# Remodelling a minibinder against a DHHA1 domain-containing protein

The target is a DHHA1 domain-containing protein from Mycoplasmatota; the sequence shown may be one domain of it.

Target sequence: MAYYDKVVPTDVVSMAADEILRTAGRKAAFVIAKMSDEKGYKLSARGIETNVQVIAEAVGGGGHFASAAARTKEPLKVFVENIRQAIIDKKEG

Starting design, a minibinder: SNFEAIKLIALATFAALPKEDEELAKEVAVRVIRRLARHLGDVSDEEIEELVELIEDDPEEALEIAEEMMKEDGPVYVIVVDDDEQ

Folding the sequences together gives this model.
Amino acid sequence: MAYYDKVVPTDVVSMAADEILRTAGRKAAFVIAKMSDEKGYKLSARGIETNVQVIAEAVGGGGHFASAAARTKEPLKVFVENIRQAIIDKKEG
Amino acid sequence: SNFEAIKLIALATFAALPKEDEELAKEVAVRVIRRLARHLGDVSDEEIEELVELIEDDPEEALEIAEEMMKEDGPVYVIVVDDDEQ
Repeated sequence: MAYYDKVVPTDVVSMAADEILRTAGRKAAFVIAKMSDEKGYKLSARGIETNVQVIAEAVGGGGHFASAAARTKEPLKVFVENIRQAIIDKKEG
Repeated sequence: SNFEAIKLIALATFAALPKEDEELAKEVAVRVIRRLARHLGDVSDEEIEELVELIEDDPEEALEIAEEMMKEDGPVYVIVVDDDEQ
């Protein structure tokens, strides 16, 4: 545990997001993981009747209405804060 | 390892769900564990059951581990938006 330094594979990140959404009452899932080349983080976003594309675009990514992705070279905390702010902005805009 | 990837995602998922709905958080995390284990393979049943037991029987320790993982340059983070976030 303390020495885990491996990257979570992209298909695992996407599959986890899909599985979270199989739970009733969940509308979107954003799973962030360190990239394999260790130069930042990747986001896989999934939604049910929820536009995750605009959230991914706000943090430099893109995709489709209910399935989107993004990447960053910023630290985890910064990326997470930007995603959370985009979620808030979407609800107000 | 495949188990380490499963553990990271499952604990982050558990931490991302509301503490007020602990039983739902356990259910979702366990479903994630089993779905990923089935997909990835090459994961011992003993390791999987130990992880499930950690989440179900010691959720406070599971949250401590998850919070440590998500500090600073941690490997993973999960955000979940529910129906109230319309």

Every structure, contact and binding outcome described here is computed, not measured.

## Helices 1 and 2 and the approach to the strand

The starting design is the first template. A variant that comes out ahead replaces it; otherwise all of that variant's mutations are dropped.

The first variant carries K7M on helix 1 with V32I and L40Y on helix 2, and is predicted to bind about as well as the template. Position 7 has no steady contact with the target before or after. V32 rests against the target's E19, and I32 reaches A16 as well. L40 lies on the target's V12; Y40 stays there and adds an H-bond to D11. Meanwhile the binder's I9 moves off the target's V8 and onto V12 and A16. A plausible reading is that the larger side chains gain contacts that the shift at I9 offsets. The template is unchanged.

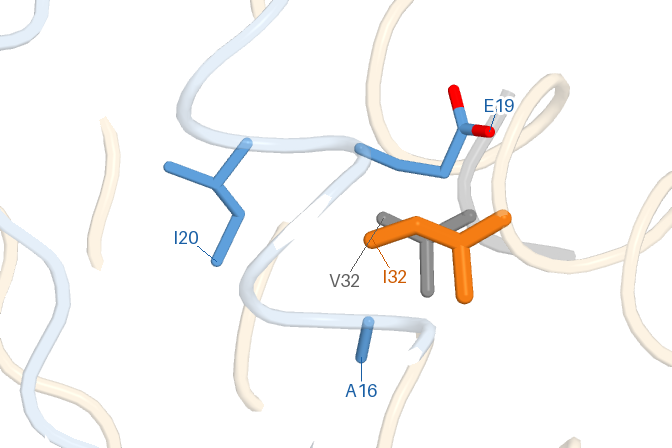
Close-up of V32I with the target's A16, E19 and I20; the old side chain is gray, the new one orange and the target's residues blue. Each close-up shows one of several predicted models, with close polar atoms joined by dashes; only those that persist from model to model count as bonds in the text.

The next variant pairs L24Y on helix 2 with P75G in the loop before the strand. It is predicted to bind worse. L24 sits against the target's T23, whereas Y24 turns to R26. P75 shares a backbone-to-backbone H-bond with the target's K34; G75 loses it and only grazes I32, A33 and K34. The losses spread to the binder's D73, which gives up its own backbone H-bond to K34, and to Y77 and I79, which leave L76 and I83. Glycine has no side chain to help hold the loop in place, which may contribute, but L24Y changed at the same time.

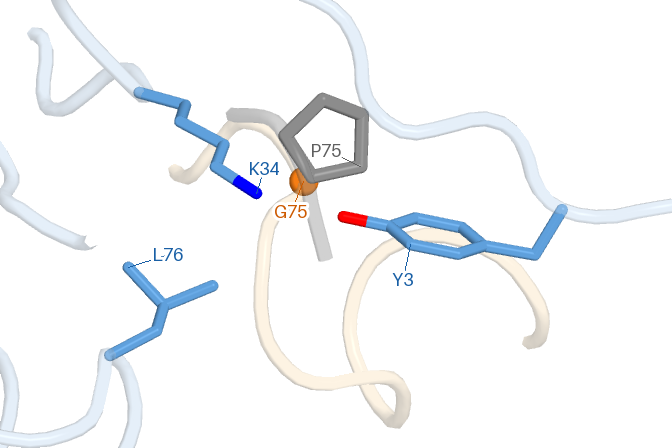
Close-up of P75G with the target's Y3, K34 and L76.

With L11E on helix 1 and V32A on helix 2, the variant comes out behind in the prediction. Position 11 touches nothing on the target in either form. A32 still meets the target's E19, but alanine is smaller than valine and probably covers less of the surface. Elsewhere, R35 comes away from the target's M15 and D73 loses its backbone H-bond to K34, while I9 gains A16. The two mutations cannot be separated here.

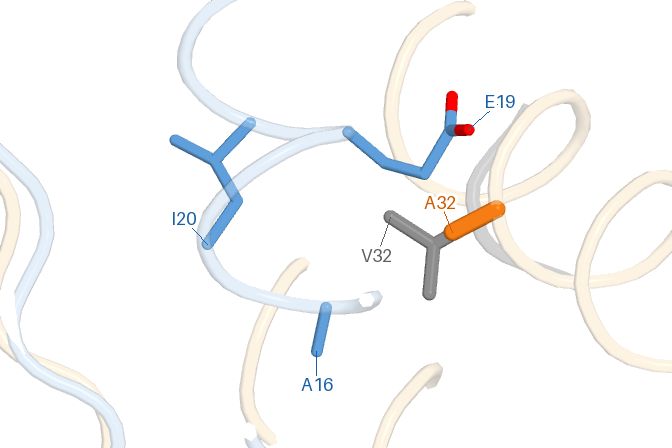
Close-up of V32A with the target's A16, E19 and I20.

N2H, near the binder's N-terminus, and H39Y, on helix 2, make up the next variant, which is predicted to bind better than the template. N2 has no steady contact, while H2 lies against the target's P9. H39 already has an H-bond to the target's D11 and touches M15. Y39 keeps both and also rests against D11. Tyrosine's larger aromatic side chain probably offers more contact while remaining polar enough for the H-bond. The gain belongs to the pair, since neither mutation is tested alone. Both are carried forward in the new template.

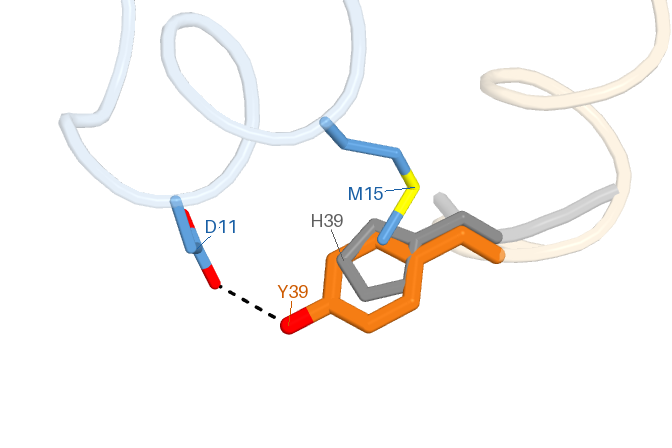
Close-up of H39Y with the target's D11 and M15.

On this template, L8H on helix 1 and L40F on helix 2 give a variant that is predicted to bind worse. L8 only grazes the target's K6 and V8, and H8 has no steady contact at all. F40 holds on to V12, as L40 did. The binder's A5 loses V8 and Y39 loses its contact with D11, though not its H-bond. These are small changes, and they do not show which mutation is responsible.

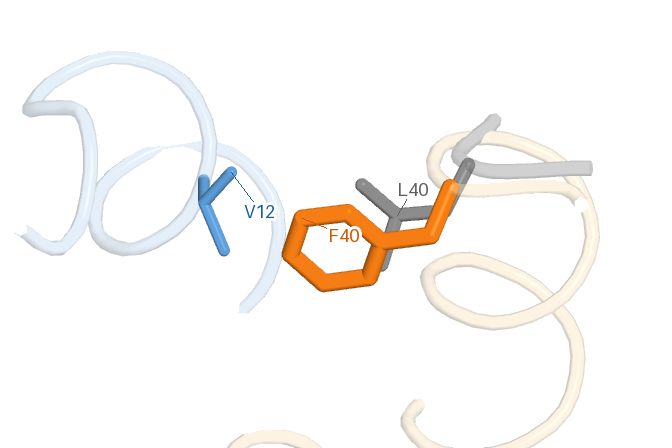
Close-up of L40F with the target's V12.

## The strand and its surroundings

Y77M and I79M both fall on the binder's strand, which pairs with the edge of the target's sheet. The variant comes out behind in the prediction. Y77 has a backbone-to-backbone H-bond with the target's I32, lies against I32, L76 and V80, and forms an H-bond to R84. M77 keeps everything but the H-bond to R84, as expected of a side chain without a hydroxyl group. M79 retains all of I79's listed contacts: the backbone pairing with F30, and F30, I83 and R84 alongside. The lost H-bond is therefore the clearest difference, though V80 also leaves the target's I20.

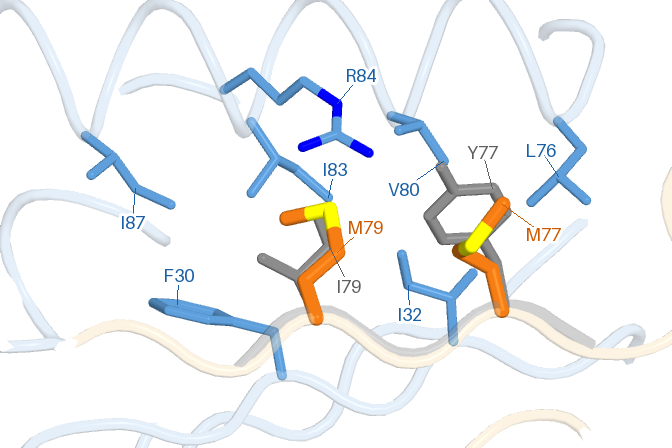
Close-up of I79M and Y77M with the target's F30, I32, L76, V80, I83, R84 and I87.

L8H and L40F return in the next variant, joined by V52I on helix 3, and it is predicted to bind worse than the template. Position 52 has no steady contact as valine or as isoleucine. H8 again touches nothing, F40 again keeps V12, and A5 again loses V8. This time Y39 keeps its contact with D11, so that earlier loss is not needed for a worse prediction. The contacts leave the result largely unexplained.

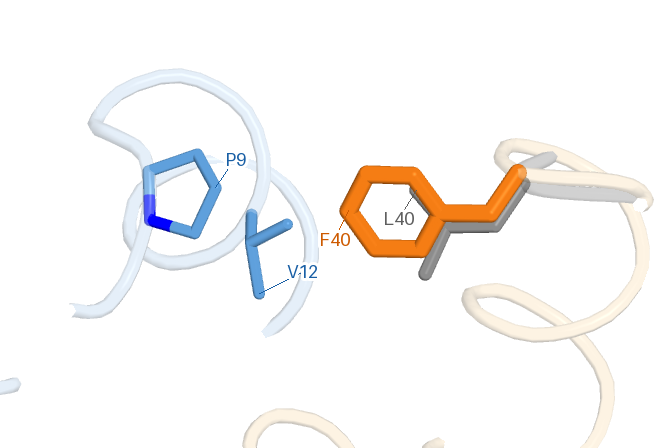
Close-up of L40F with the target's P9 and V12.

Three mutations follow: E20S in a loop, M70L on helix 4 and D73G in the loop before the strand. Together they are predicted to bind worse. Position 20 has no steady contact in either form. M70 grazes the target's L76, and L70 does not. G73 gains a backbone H-bond to Y41, where D73 only brushes K34 and Y41. A5 loses V8. The contacts give no firm reason for the outcome, and the new H-bond at position 73 is evidently not enough to offset the rest.

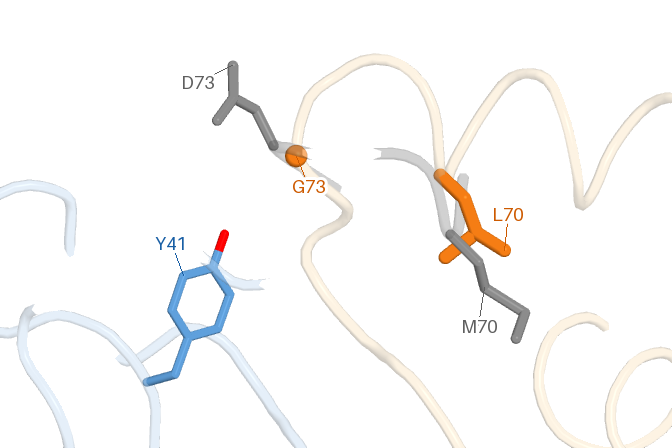
Close-up of D73G and M70L with the target's Y41.

I9S on helix 1, R35K on helix 2 and D73M in the loop give a variant predicted to bind far worse than the template. The model no longer places this binder reliably, so its new contacts cannot be read. In the template, I9 lies on the target's V8, and R35 touches M15 and E19, with a salt bridge to E19 and the like charge of R22 nearby. Serine is smaller and more polar than isoleucine, a likely handicap beside V8, but the three mutations cannot be told apart.

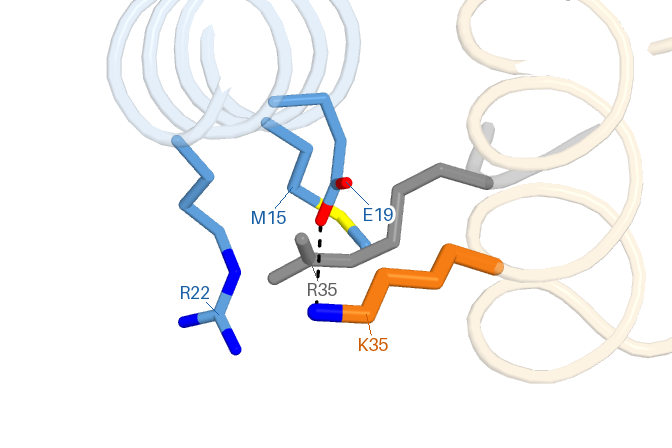
Close-up of R35K with the target's M15, E19 and R22.

## The ends of the strand and the loops beside it

V78P on the strand and D83Q in the loop after it make a variant that comes out far behind in the prediction. Again the model offers no dependable placement. V78 touches the target's V31, while D83 has a backbone-to-backbone H-bond with G25 and lies against G25 and K27. Proline generally fits poorly in a strand, so V78P may be disruptive. D83Q also removes a negative charge near K27, and the result does not divide the blame.

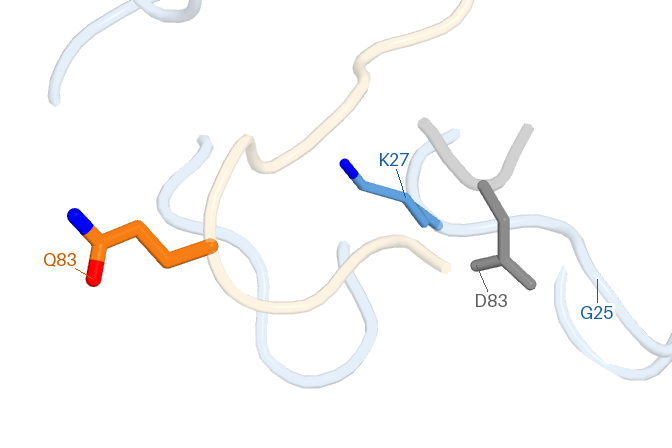
Close-up of D83Q, with the variant laid onto the earlier design's pose, and the target's G25 and K27.

Y77M appears again, now with D84E in the loop near the C-terminus, and the variant is predicted to bind worse. M77 once more keeps its backbone pairing with I32 and its contacts with I32, L76 and V80, and once more loses the H-bond to R84. D84 grazes the target's K91; E84 does not reach it steadily. D73 gains a side-chain H-bond to the backbone of L76, and A5 loses V8. With I79M absent, the recurring loss of the polar contact with R84 is a reasonable suspect.

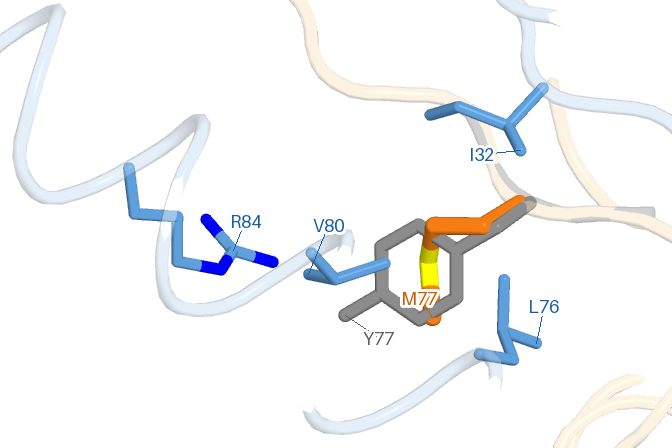
Close-up of Y77M with the target's I32, L76, V80 and R84.

The next variant combines L40I on helix 2, V76F at the start of the strand and D83Y in the loop after it. It is predicted to bind far worse. I40 loses the target's V12. F76 keeps V76's contact with A33 and adds V8 and V31. Y83 preserves the backbone pairing with G25 and still touches G25 and K27, but without aspartate's negative charge beside that lysine, a possible cost. A5 also loses V8, and R31 loses its H-bond to T23. Extra contact at position 76 does not rescue the combination.

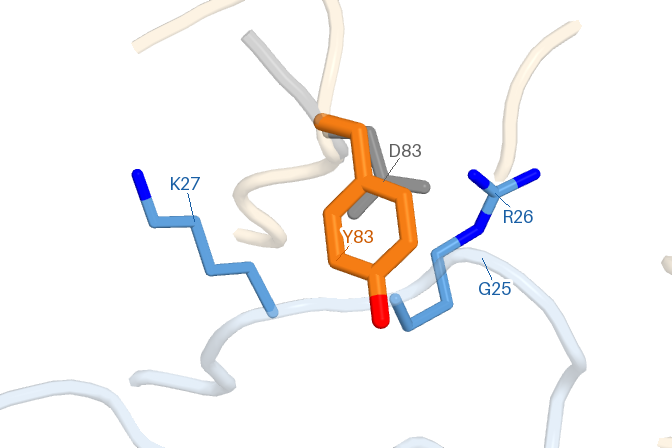
Close-up of D83Y with the target's G25, R26 and K27.

P75W, Y77L and D84W together come out far behind the template in the prediction. W75 loses the backbone pairing with K34 and merely grazes I32 and K34. L77 keeps its backbone pairing with I32 and its contacts with I32 and V80, but loses L76 and the H-bond to R84, which leucine's nonpolar side chain cannot replace. W84 does gain broad contact, with T50, I87, K90 and K91. Against that, G74 loses its backbone H-bond to Y41, and I79 loses I83 and R84.

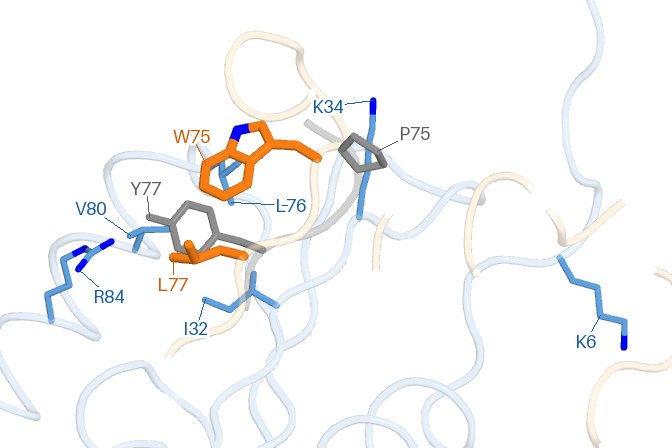
Close-up of Y77L and P75W with the target's K6, I32, K34, L76, V80 and R84.

## Helix 2, helix 1 and the loop at position 75

With R35M and L36V on helix 2 and D73V in the loop, the variant is predicted to bind far worse. M35 still touches the target's M15 and E19 but has no charge with which to form the salt bridge. V36, shorter than leucine, keeps V12 and loses M15. V73 finds K6. I9 trades V8 for V12 and A16, V32 gains A16, and G74 loses its backbone H-bond to Y41. Any of the three mutations could weigh on the result.

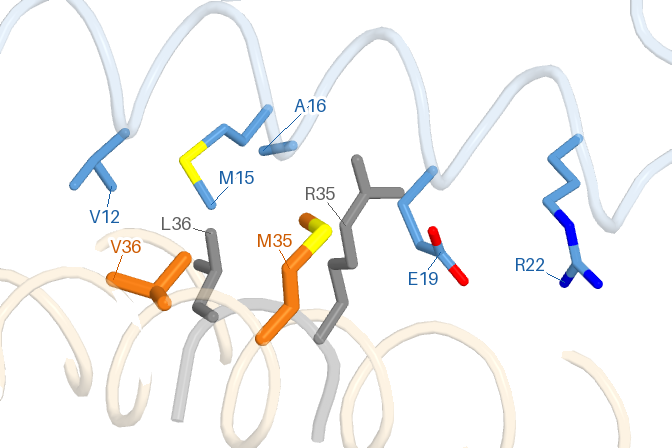
Close-up of R35M and L36V with the target's V12, M15, A16, E19 and R22.

L17I in a loop and R35Q on helix 2 yield a variant predicted to bind about as well as the template, which therefore stays. L17 grazes the target's R26; I17 has no steady contact. Q35 gives up both M15 and the salt bridge but still rests against E19. Glutamine is uncharged yet polar, which may suit E19 better than methionine does. Losing the salt bridge, then, need not spoil the prediction.

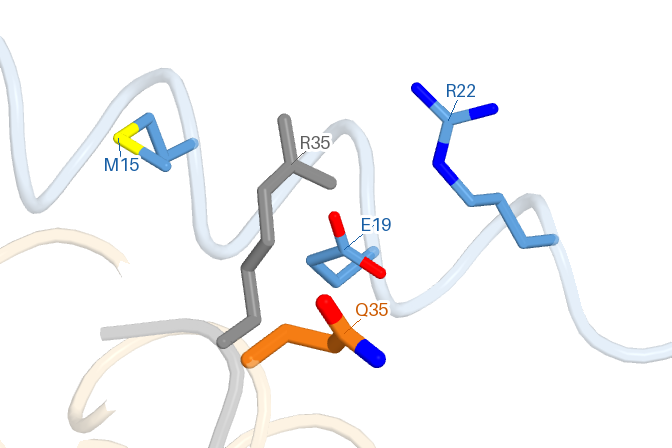
Close-up of R35Q with the target's M15, E19 and R22.

L8S on helix 1 and P75W in the loop leave the prediction level with the template. S8 has no steady contact, whereas L8 grazes K6 and V8. W75 keeps the backbone pairing with K34 this time, and its large side chain lies against K6 and K34. Y39 gains V12, and E4 touches D5, an acid beside an acid. Y77 loses L76 and I79 loses I83. New contacts at the loop may be balanced by those losses along the strand. The template again stands.

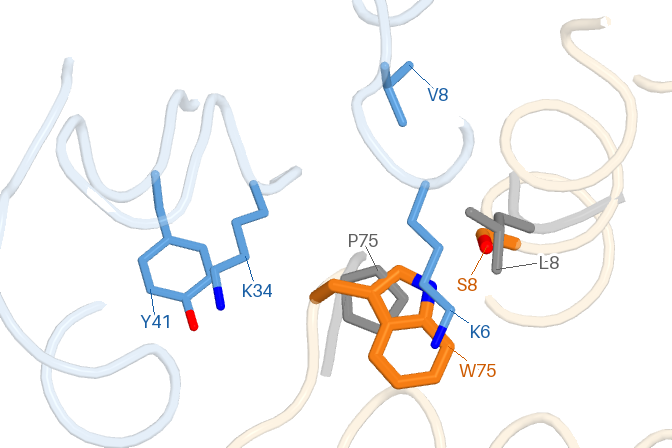
Close-up of P75W and L8S with the target's K6, V8, K34 and Y41.

I9T on helix 1, P75V in the loop and D82N after the strand form a variant that is predicted to bind far worse. T9 only grazes the target's V8, V12 and A16, where I9 sits firmly on V8; threonine is smaller and more polar, a likely disadvantage among these nonpolar neighbours. V75 keeps the backbone pairing with K34 and gains K6. N82 still touches R26, though without a negative charge, and V76 gains V8. The contacts point towards I9T without isolating it.

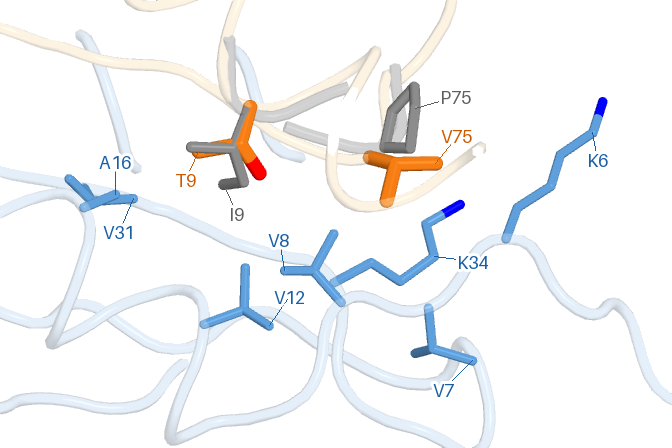
Close-up of P75V and I9T with the target's K6, V7, V8, V12, A16, V31 and K34.

## The outer face of helix 2, helix 4 and the loop at position 73

E27K and R31K on helix 2, with D73G in the loop, give a variant that comes out ahead in the prediction. E27 has no steady contact, while K27 lies against the target's T23. K31 still touches E19 and T23 but loses R31's salt bridge with E19 and its H-bond to T23. G73 gains a backbone H-bond to K34. Nearby, E72 now touches P75 of the target and forms a side-chain H-bond to the backbone of L76, and E4 reaches V7. These added contacts may outweigh the losses at position 31, but the gain belongs to all three mutations together. All three join N2H and H39Y in the new template.

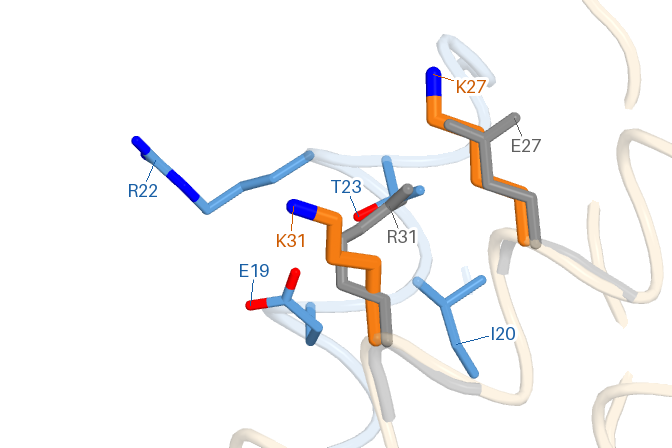
Close-up of R31K and E27K with the target's E19, I20, R22 and T23.

I6V on helix 1 and M70L on helix 4 produce a variant that is predicted to bind worse than this template. Position 6 has no steady contact in either form. M70 grazes the target's L76 and K77, and L70 loses even that. L24 gains A24, but E4 leaves V7, I9 leaves V8 and E72 leaves P75. Both mutations are conservative and neither sits on a strong contact, so the reason for these wider shifts remains unclear. The template is kept.

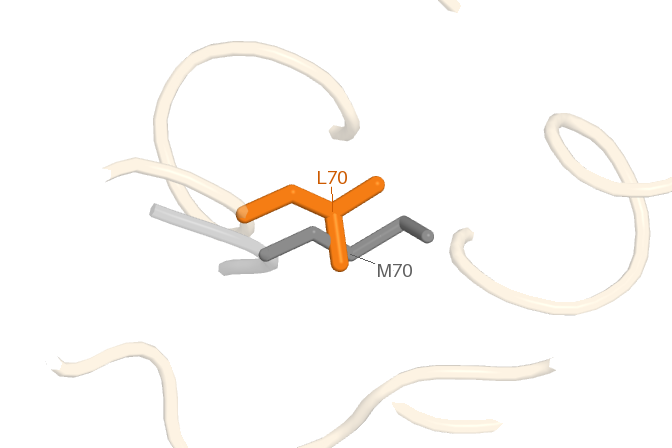
Close-up of M70L, with no target residue near enough to be drawn.

## The complete design

The best design overall is the last template, which differs from the start by N2H, E27K, R31K, H39Y and D73G. It is predicted to bind better than the starting design, and the model places it with confidence.

Final design: SHFEAIKLIALATFAALPKEDEELAKKVAVKVIRRLARYLGDVSDEEIEELVELIEDDPEEALEIAEEMMKEGGPVYVIVVDDDEQ

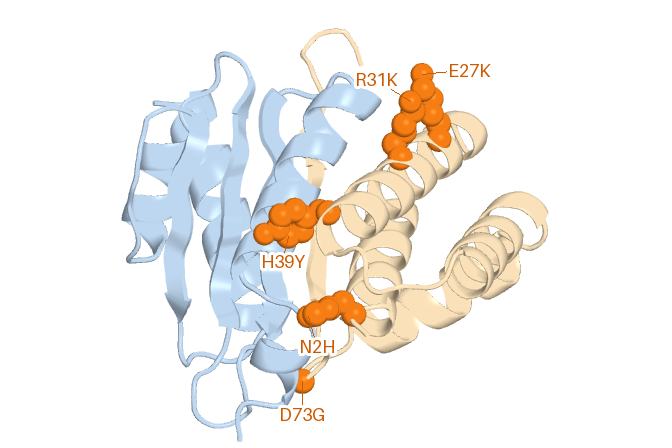
The whole final complex, with the target pale blue, the binder pale orange and the side chains that differ from the start shown as orange spheres.

## What this target wants from a binder

The predictions favor a binder that covers the target's first long helix with two helices and pairs a strand with the edge of its sheet. On the helical side, I9, L36 and L40 supply nonpolar side chains to a patch formed by V8, V12, M15 and A16. Small polar replacements at position 9 occur only in variants predicted to be far worse, always in company. At position 40, tyrosine appears in a variant level with its template, while phenylalanine and isoleucine appear only in weaker predictions, so leucine is the safer choice.

Around that patch, polar side chains suit the target's D11 and E19. Tyrosine at 39 combines an H-bond with aromatic contact. Arginine at 35 forms a salt bridge, although glutamine there is tolerated alongside L17I. Lysines at 27 and 31 belong to an improved combination, but their separate effects are unknown.

On the strand, Y77 is the most consistent lesson: methionine twice and leucine once each lose the H-bond to R84, and every such variant is predicted to be worse. A side chain there should be both broad and polar-tipped. I79 and V81 add nonpolar contact along the sheet, and proline at 78 is best avoided. Keeping D83 is also prudent, since both replacements fall in far weaker predictions.

The loop before the strand depends on its neighbours. The backbone pairing of position 75 with K34 seems worth protecting, though keeping it does not guarantee a good prediction. Glycine at 73 features in one weaker and one stronger variant, so its value depends on context, while methionine and valine there appear only in much weaker ones. M70 also merits caution: leucine comes out behind both times, for reasons the contacts do not reveal.